Biochemist: The target is a GIY-YIG nuclease family protein from Mesorhizobium: MANNPYDNFDTLLHPQRLIPAREVLADRSLIPDERGVYGWWFNCGLPGVPLDGTLRSGEHHLLYVGIAPRAPSKAGSESASTLQRRICRNHLGNRIASSTLRRSLAWLLKAPLQFQISWNAAGKAIMSREDEDRLTGWMAVHAAMSFVRAEEPWQIETKLITEGPKLPLNIRDSAHPFRQRLLTLRSGKASSTDL

The starting design is a 92-residue minibinder: HNARILSPEEKAEIKEQVLRLKLAAGRTKNLIKDTESKVARLKAAGDDEGTAEEQAILNEQKETFYGIVAVIKALERRLEESDALEKAANGN

A model of the two together, with the target as the first chain:
Amino acid sequence: MANNPYDNFDTLLHPQRLIPAREVLADRSLIPDERGVYGWWFNCGLPGVPLDGTLRSGEHHLLYVGIAPRAPSKAGSESASTLQRRICRNHLGNRIASSTLRRSLAWLLKAPLQFQISWNAAGKAIMSREDEDRLTGWMAVHAAMSFVRAEEPWQIETKLITEGPKLPLNIRDSAHPFRQRLLTLRSGKASSTDL
Amino acid sequence: HNARILSPEEKAEIKEQVLRLKLAAGRTKNLIKDTESKVARLKAAGDDEGTAEEQAILNEQKETFYGIVAVIKALERRLEESDALEKAANGN
């Protein structure tokens, strides 16, 4: 059997079992309160999102990877963010304003789920609590996750960016051609007919 | 998976989330009704392409509704399990 070039990432990229979002929503202790790299997998196509080059596990495709925490700043300070906090508070929480992934999903799903997205005074996209909870319901059906613990997760992220699978929903440091289309959609200036 | 006694703060958070999710389920159910009516009108008009497009939207709305309900049930089970453990600890 040929070695996978990402053998040190097996629980992230080739997990034996994905953890469904619906399980984490009911029990956040399934995600460790530790540092690491996480992946979000989806079992359905999102409007206009290319799947070429994405990893697949059963009916799920890996579309997004994140880290907790980010690399320390120039002054050496770093966030106390963990896998549990990032996944549960930011991505599975009730606010697209605080999660890049949730915000992207809201714009991608705006038409089929008829989300009403507006802008707060700080220029951040927001929607009602009911729409936030409906997006959470969508994620409960369609989203699952994997992770790997790591003390310096930014080092693993760097390898993923240079050597890893296509990640069409990543924005920061992404070279994926879908990035610009996603940014345009998230600005509120485009619809599916404009693209 | 592992039942445990929940703190008062954890119970309050879960109960609030269940109430919010029930409102979201109701909103989604109303949206489903509207979409079903539109599917029926498109079928009656013989608009096959419009019917197929609207049916796909309807299917996604229904899946979302069932997703919300599944989370509600899981959260309510956690509350029930916590209450049962508390009663066992107090009654033994």
């Amino acid at each position: 059997m040929a070695n996978n070039p990402y053998d040190n990432f097996d629980t992230l990229l080739h997990p034996q079992r994905l953890i469904p979002a619906r399980e984490v929503l009911a029990d956040r202790s399934l995600i460790p309160d530790e540092r690491g790299v996480y992946g979000w997998w989806f079992n359905c196509g999102l409007p206009g999102v290319p799947l070429d080059g994405t990893l697949r596990s059963g009916e799920h495709h890996l579309l997004y990877v994140g880290i907790a925490p980010r690399a320390p700043s120039k002054a050496g300070s770093e966030s106390a963010s963990t896998l549990q906090r990032r996944i549960c508070r930011n991505h599975l929480g009730n606010r697209i304003a605080s999660s890049t992934l949730r915000r992207s999903l809201a714009w991608l799903l705006k038409a089929p789920l008829q989300f009403q997205i507006s802008w707060n005074a700080a220029g951040k996209a927001i929607m009602s609590r009911e729409d936030e909870d409906r997006l959470t319901g969508w994620m409960a059906v369609h989203a699952a996750m994997s992770f790997v613990r790591a003390e310096e997760p930014w080092q693993i992220e760097t390898k993923l960016i240079t050597e890893g699978p296509k990640l069409p929903l990543n924005i920061r440091d992404s070279a994926h051609p879908f990035r610009q289309r996603l940014l345009t959609l998230r600005s509120g200036k485009a619809s599916s007919t404009d693209l | 998976h592992n039942a445990r006694i929940l703190s008062p703060e954890e119970k309050a958070e879960i109960k609030e989330q269940v109430l919010r999710l029930k409102l979201a389920a109701g909103r989604t159910k109303n949206l489903i009704k509207d979409t079903e009516s539109k599917v029926a009108r498109l079928k009656a008009a013989g608009d096959d392409e419009g019917t197929a497009e609207e049916q796909a939207i309807l299917n996604e709305q229904k899946e979302t509704f069932y997703g919300i309900v599944a989370v509600i049930k899981a959260l309510e089970r956690r509350l029930e399990e916590s209450d049962a453990l508390e009663k066992a600890a107090n009654g033994n």

Where do they meet?

Structural biologist: On a mostly helical patch of the target. The binder's first helix faces the charged stretch from R129 to R134. Its second runs from the target's P112, past W138 and H142, to L25 and A26. Every structure and outcome here is computed, with no affinity measured.

Biochemist: How does the L23K/E60R variant bind compared with the starting design?

Structural biologist: Far more weakly, by prediction, with no reliable pose. The binder's L23 only grazes the target's E130, whereas E60 hydrogen-bonds to the target's W138 and H142. Arginine cannot accept those bonds and reverses the charge, so I suspect E60R, though the pair is not separated.

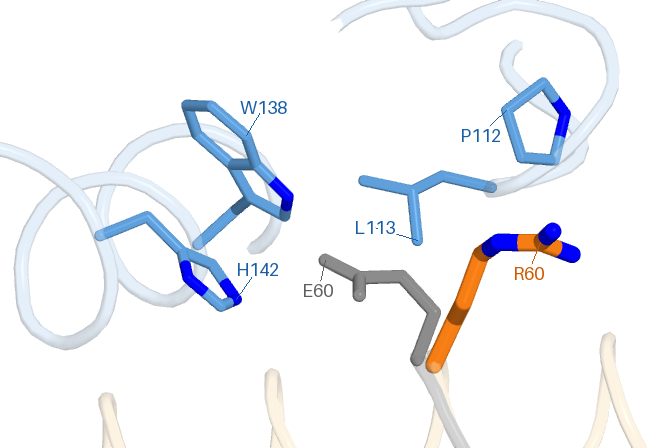
E60R near the target's P112, L113, W138 and H142, with the old side chain gray, the new one orange and target residues blue. Each close-up shows one of several predicted models, with close polar atoms joined by dashes; the text goes by what most predictions agree on, which may be fewer bonds.

Biochemist: Does A24R/G67A leave binding intact?

Structural biologist: No, predicted binding is badly impaired, and the pose becomes uncertain. The binder's A24 rests against the target's D133, and its G67 skims the target's G137, A140 and V141. Either spot may lack room for a larger residue.

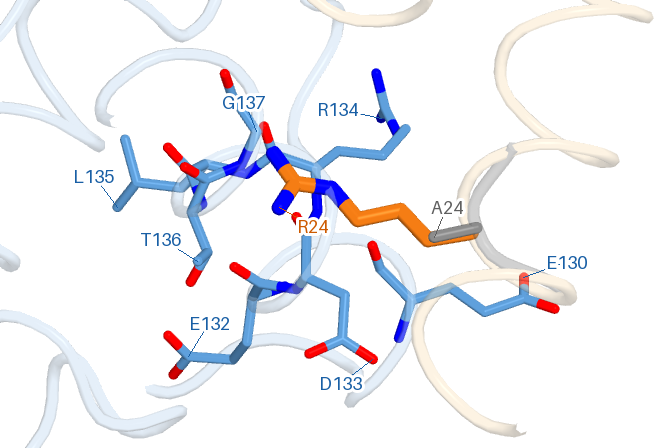
A24R laid onto the earlier pose, beside the target's E130 and E132 through G137.

Biochemist: What is the expected outcome of L21K/V71D?

Structural biologist: The prediction is much diminished binding, with no trustworthy placement. The binder's L21 hardly reaches the target's D133, but V71 packs against the target's L25. Burying aspartate's charge beside a leucine would be costly, although L21K may contribute too.

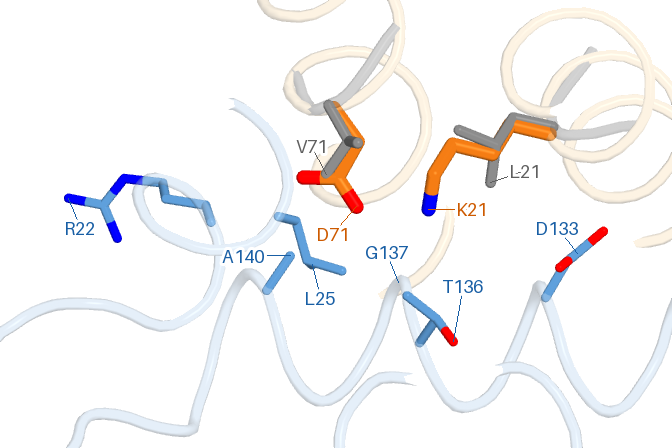
V71D and L21K laid onto the earlier pose, near the target's R22, L25, D133 and A140.

Biochemist: Briefly, what is the effect of R20H/Q61Y?

Structural biologist: It is expected to diminish binding greatly, and no convincing complex emerges. The binder's R20 lies against the target's R129, despite their like charges, and forms a salt bridge with D133. Shorter, mostly neutral histidine would struggle to replace that. Tyrosine might also crowd the target's P112 to Q114, which the binder's Q61 only brushes.

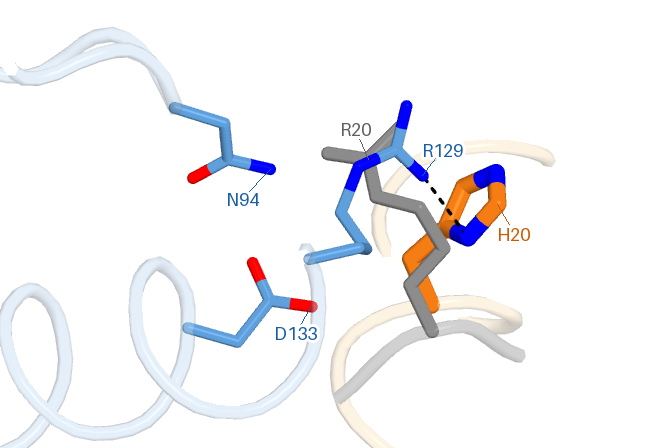
R20H with the target's N94, R129 and D133.

Biochemist: Is binding lower or higher after D34E/T64V?

Structural biologist: Higher, by prediction, so this becomes the best design so far. Binder position 34 makes no lasting contact either way. At 64, threonine packs against the target's R134 and G137, and valine adds L113 and W138. Trading a hydroxyl for a methyl plausibly suits those nonpolar neighbors, though D34E could also help.

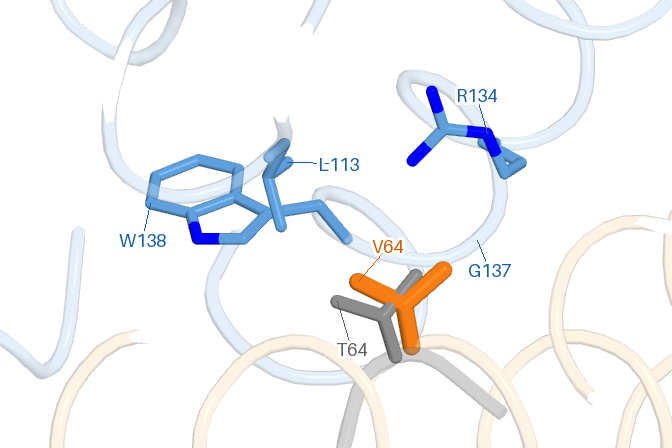
T64V among the target's L113, R134, G137 and W138.

Biochemist: How does adding L23R compare with that design?

Structural biologist: The variant is predicted to bind more tightly, and it is carried forward. Neither leucine nor arginine at this first-helix position touches the target steadily, so the contacts do not explain the gain. It does hint that the positive charge at 23 was not the trouble in L23K/E60R.

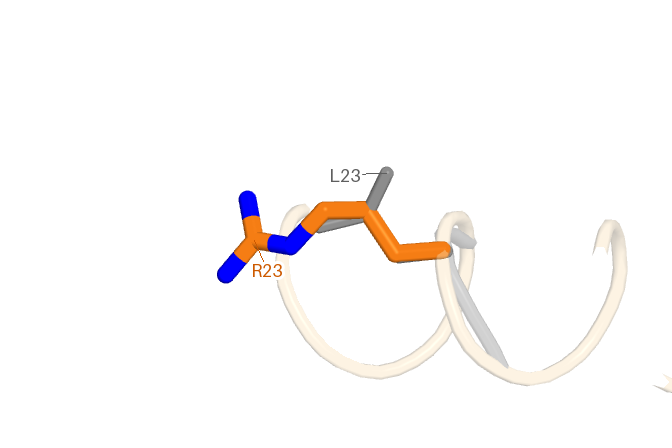
L23R, with no target residue close enough to draw.

Biochemist: Does I57M/E60V leave binding intact?

Structural biologist: Yes, predicted binding is essentially untouched, and the best design so far stays. The binder's M57 keeps isoleucine's contact with the target's P112 and adds Q114. V60 gives up the hydrogen bonds to W138 and H142 but packs against P112 and L113. Elsewhere, the binder's Q61 gains a hydrogen bond to P112's backbone, while its L31 leaves the target's R134. Gains may offset losses, so E60's bonds appear replaceable.

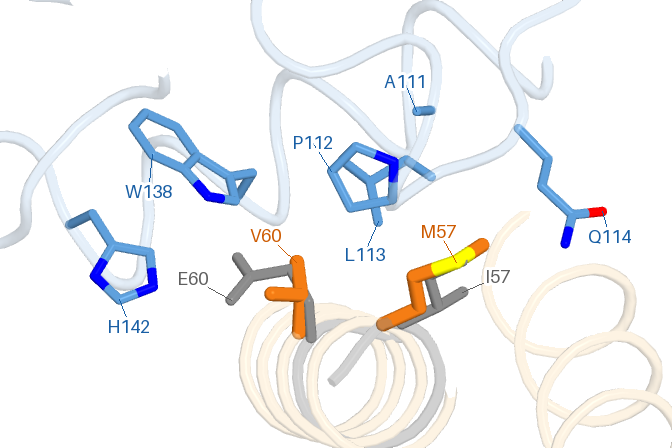
E60V and I57M near the target's A111 through Q114, W138 and H142.

Biochemist: What should I expect from E13I/R78N?

Structural biologist: Diminished binding is predicted, so neither mutation is kept. The binder's E13 loses a marginal contact with the target's R28. At 78, asparagine hydrogen-bonds to the backbone of the target's A26, just as arginine does. Lost charge attraction at either position might matter, but the contacts give no clear explanation.

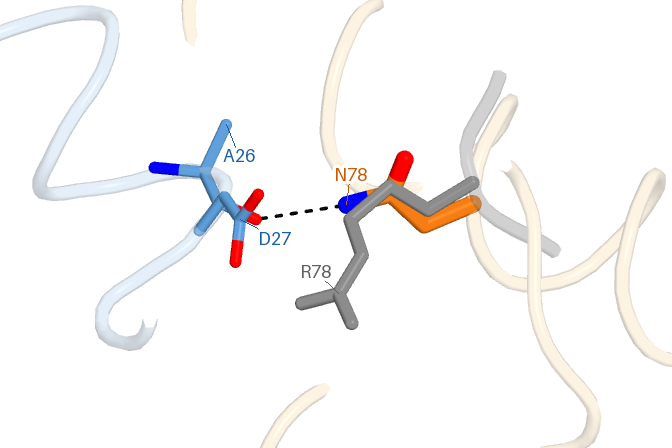
R78N beside the target's A26 and D27.

Biochemist: In short, what does A24S/I57A do?

Structural biologist: It is expected to weaken binding sharply. The binder's S24 still packs against the target's D133 and even adds a hydrogen bond. However, A57 scarcely reaches the target's P112, and the binder's L31 loses R134. Shortening 57 may remove useful packing, or serine may destabilize the first helix. The extra bond does not rescue the pair.

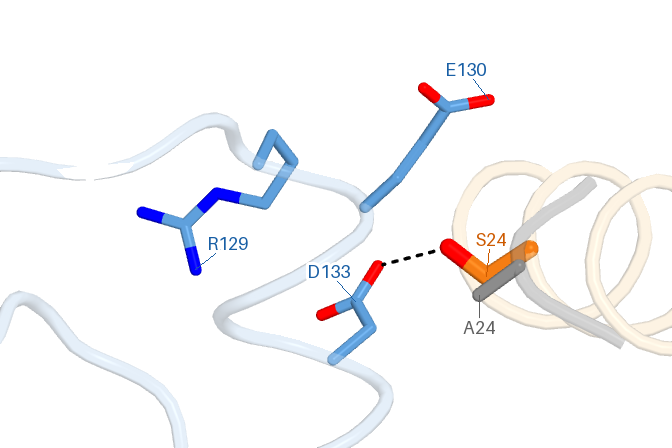
A24S with the target's R129, E130 and D133.

Biochemist: Is binding lower or higher with I68V?

Structural biologist: Lower, in the model. The binder's I68 packs against the target's R134, while valine merely grazes D133 and G137. The contact between the binder's L31 and R134 also goes. This mutation comes alone, so isoleucine's extra carbon appears to matter, probably by reaching the nonpolar part of the arginine side chain.

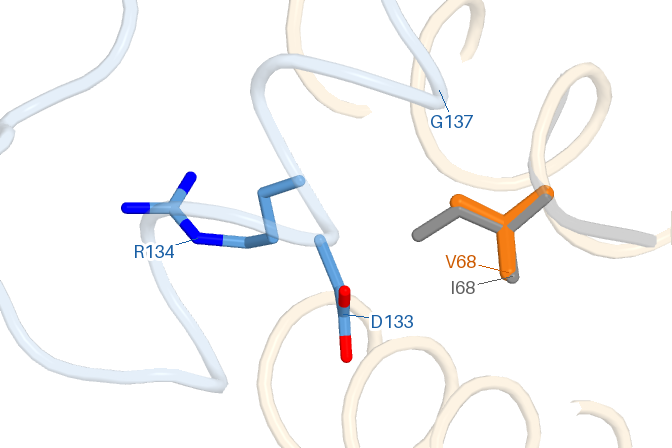
I68V near the target's D133, R134 and G137.

Biochemist: How does the V71W variant compare with the best design so far?

Structural biologist: It is predicted to bind more weakly. Valine sits against the target's R22 and L25; tryptophan keeps L25 but trades R22 for T136. The binder's A24, L31 and E63 also lose their contacts with the target's D133, R134 and H142, respectively. Such scattered losses suggest the large ring shifts the whole binder.

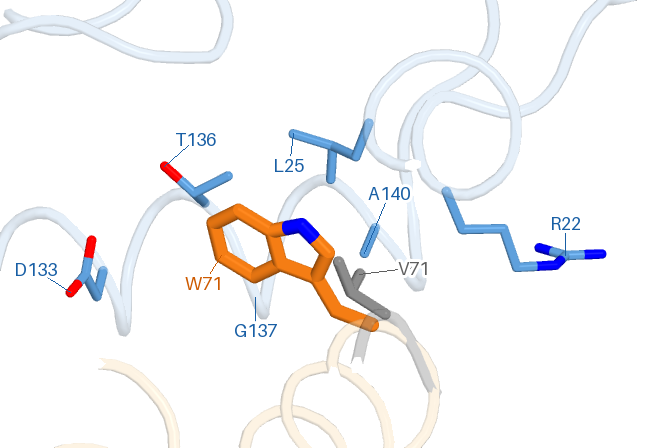
V71W near the target's R22, L25, D133 and T136.

Biochemist: Does R27K/K38R leave binding intact?

Structural biologist: Yes, and it improves the predicted binding, giving a new best design so far. Like arginine, the binder's K27 packs against the target's E130 and forms a salt bridge with D131, close to the like-charged R134. The binder's R38 just reaches the target's Q114, and its R78 gains a salt bridge with the target's D27. That distant bridge may help, but neither mutation can be credited alone.

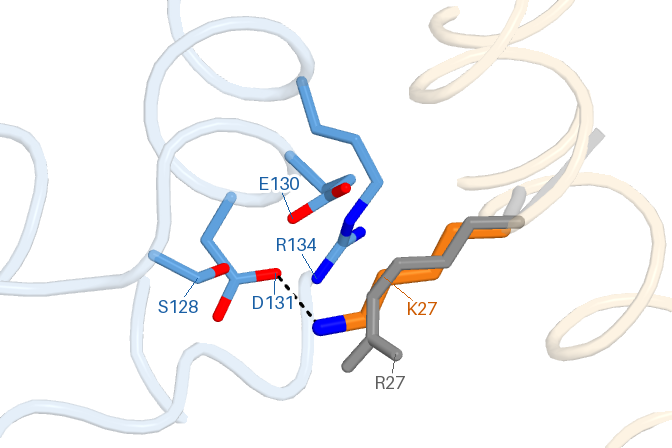
R27K with the target's S128, E130, D131 and R134.

Biochemist: What is the likely outcome of G67L/L75I?

Structural biologist: Binding is predicted to be far weaker, with no dependable pose. Leucine at binder position 67 adds bulk where the target's G137, A140 and V141 pass close by. Isoleucine at 75 could also alter packing against the target's A26. Both variants that enlarge G67 lose the pose, which suggests crowding, though each carries a second mutation.

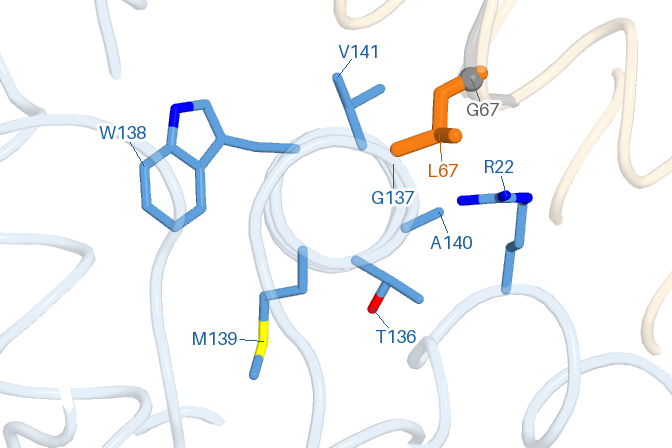
G67L laid onto the earlier pose, facing the target's R22 and T136 through V141.

Biochemist: What is the short answer for L19A/I57K?

Structural biologist: It is expected to enhance binding, and both mutations are kept. Binder position 19 has no stable target contact before or after. I57 by now only brushes the target's P112, while lysine packs against it, presumably through its long hydrocarbon stem. Meanwhile, the binder's K27 shifts its packing from the target's E130 to R134, L31 leaves R134, and R78 loses its bridge to the target's D27. With changes this mixed, the cause is uncertain.

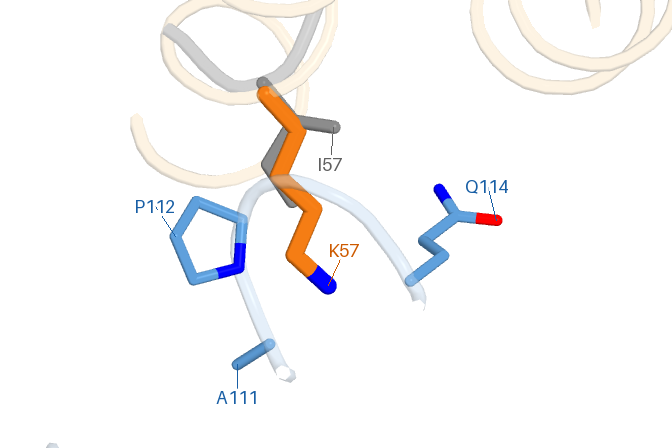
I57K beside the target's A111, P112 and Q114.

Biochemist: Is binding lower or higher after L75F/R78A?

Structural biologist: Much lower, by prediction. The binder's F75 retains leucine's contact with the target's A26 and adds L25, but A78 loses the hydrogen bond to A26's backbone and leaves the target. That end of the helix may lose its anchor, or the ring may fit poorly.

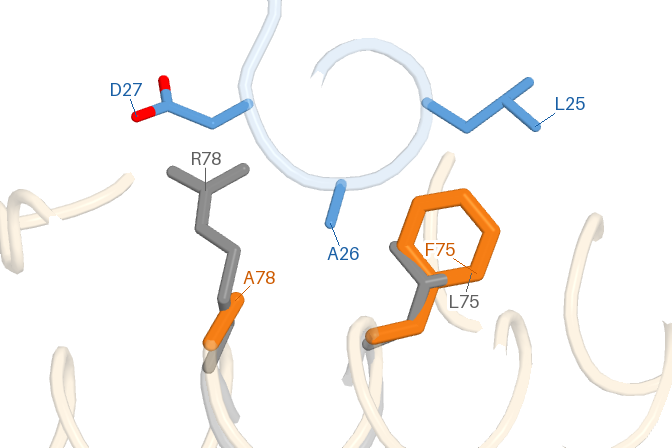
L75F and R78A near the target's L25, A26 and D27.

Biochemist: Which design is best overall?

Structural biologist: The one carrying L19A/L23R/R27K/D34E/K38R/I57K/T64V, which has a confidently modelled interface and is predicted to bind far better than the start: HNARILSPEEKAEIKEQVARLKRAAGKTKNLIKETESRVARLKAAGDDEGTAEEQAKLNEQKEVFYGIVAVIKALERRLEESDALEKAANGN

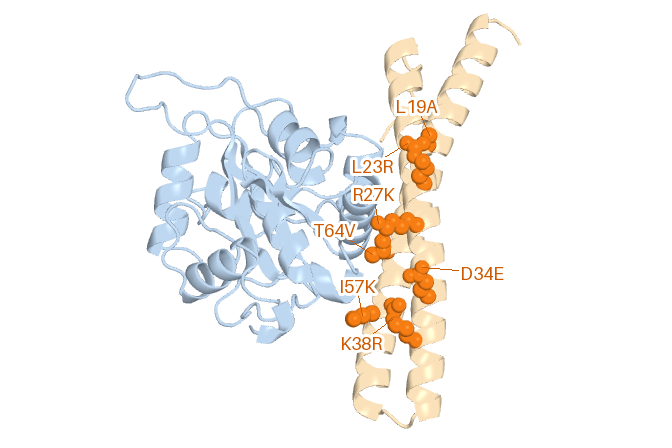
The final complex, target pale blue and binder pale orange, with side chains that differ from the start as orange spheres.

Biochemist: So what does this target want from a binder?

Structural biologist: The predictions favor closely fitted nonpolar side chains on the binder's second helix: V64 against the target's L113, R134 and W138, I68 against R134, V71 against R22 and L25, and L75 against A26. They favor glycine at 67 and a long side chain at 57 reaching the target's P112. Around these, the binder's E60 and E63 hydrogen-bond to the target's H142, E60 also to W138, and R78 to A26's backbone, although valine at 60 is tolerated alongside M57.

On the first helix, they favor R20 against the target's R129, a small A24 against D133 and a positive residue at 27 for D131, with the binder's T28 hydrogen-bonding to R134. Arginine at 23 helps without steady contact.

The clearest things to avoid are shortening I68 and putting a large ring at 71. Paired mutations also argue, less firmly, against enlarging G67 or A24, placing arginine at 60 or aspartate at 71, and shortening the side chains at 20, 57 or 78.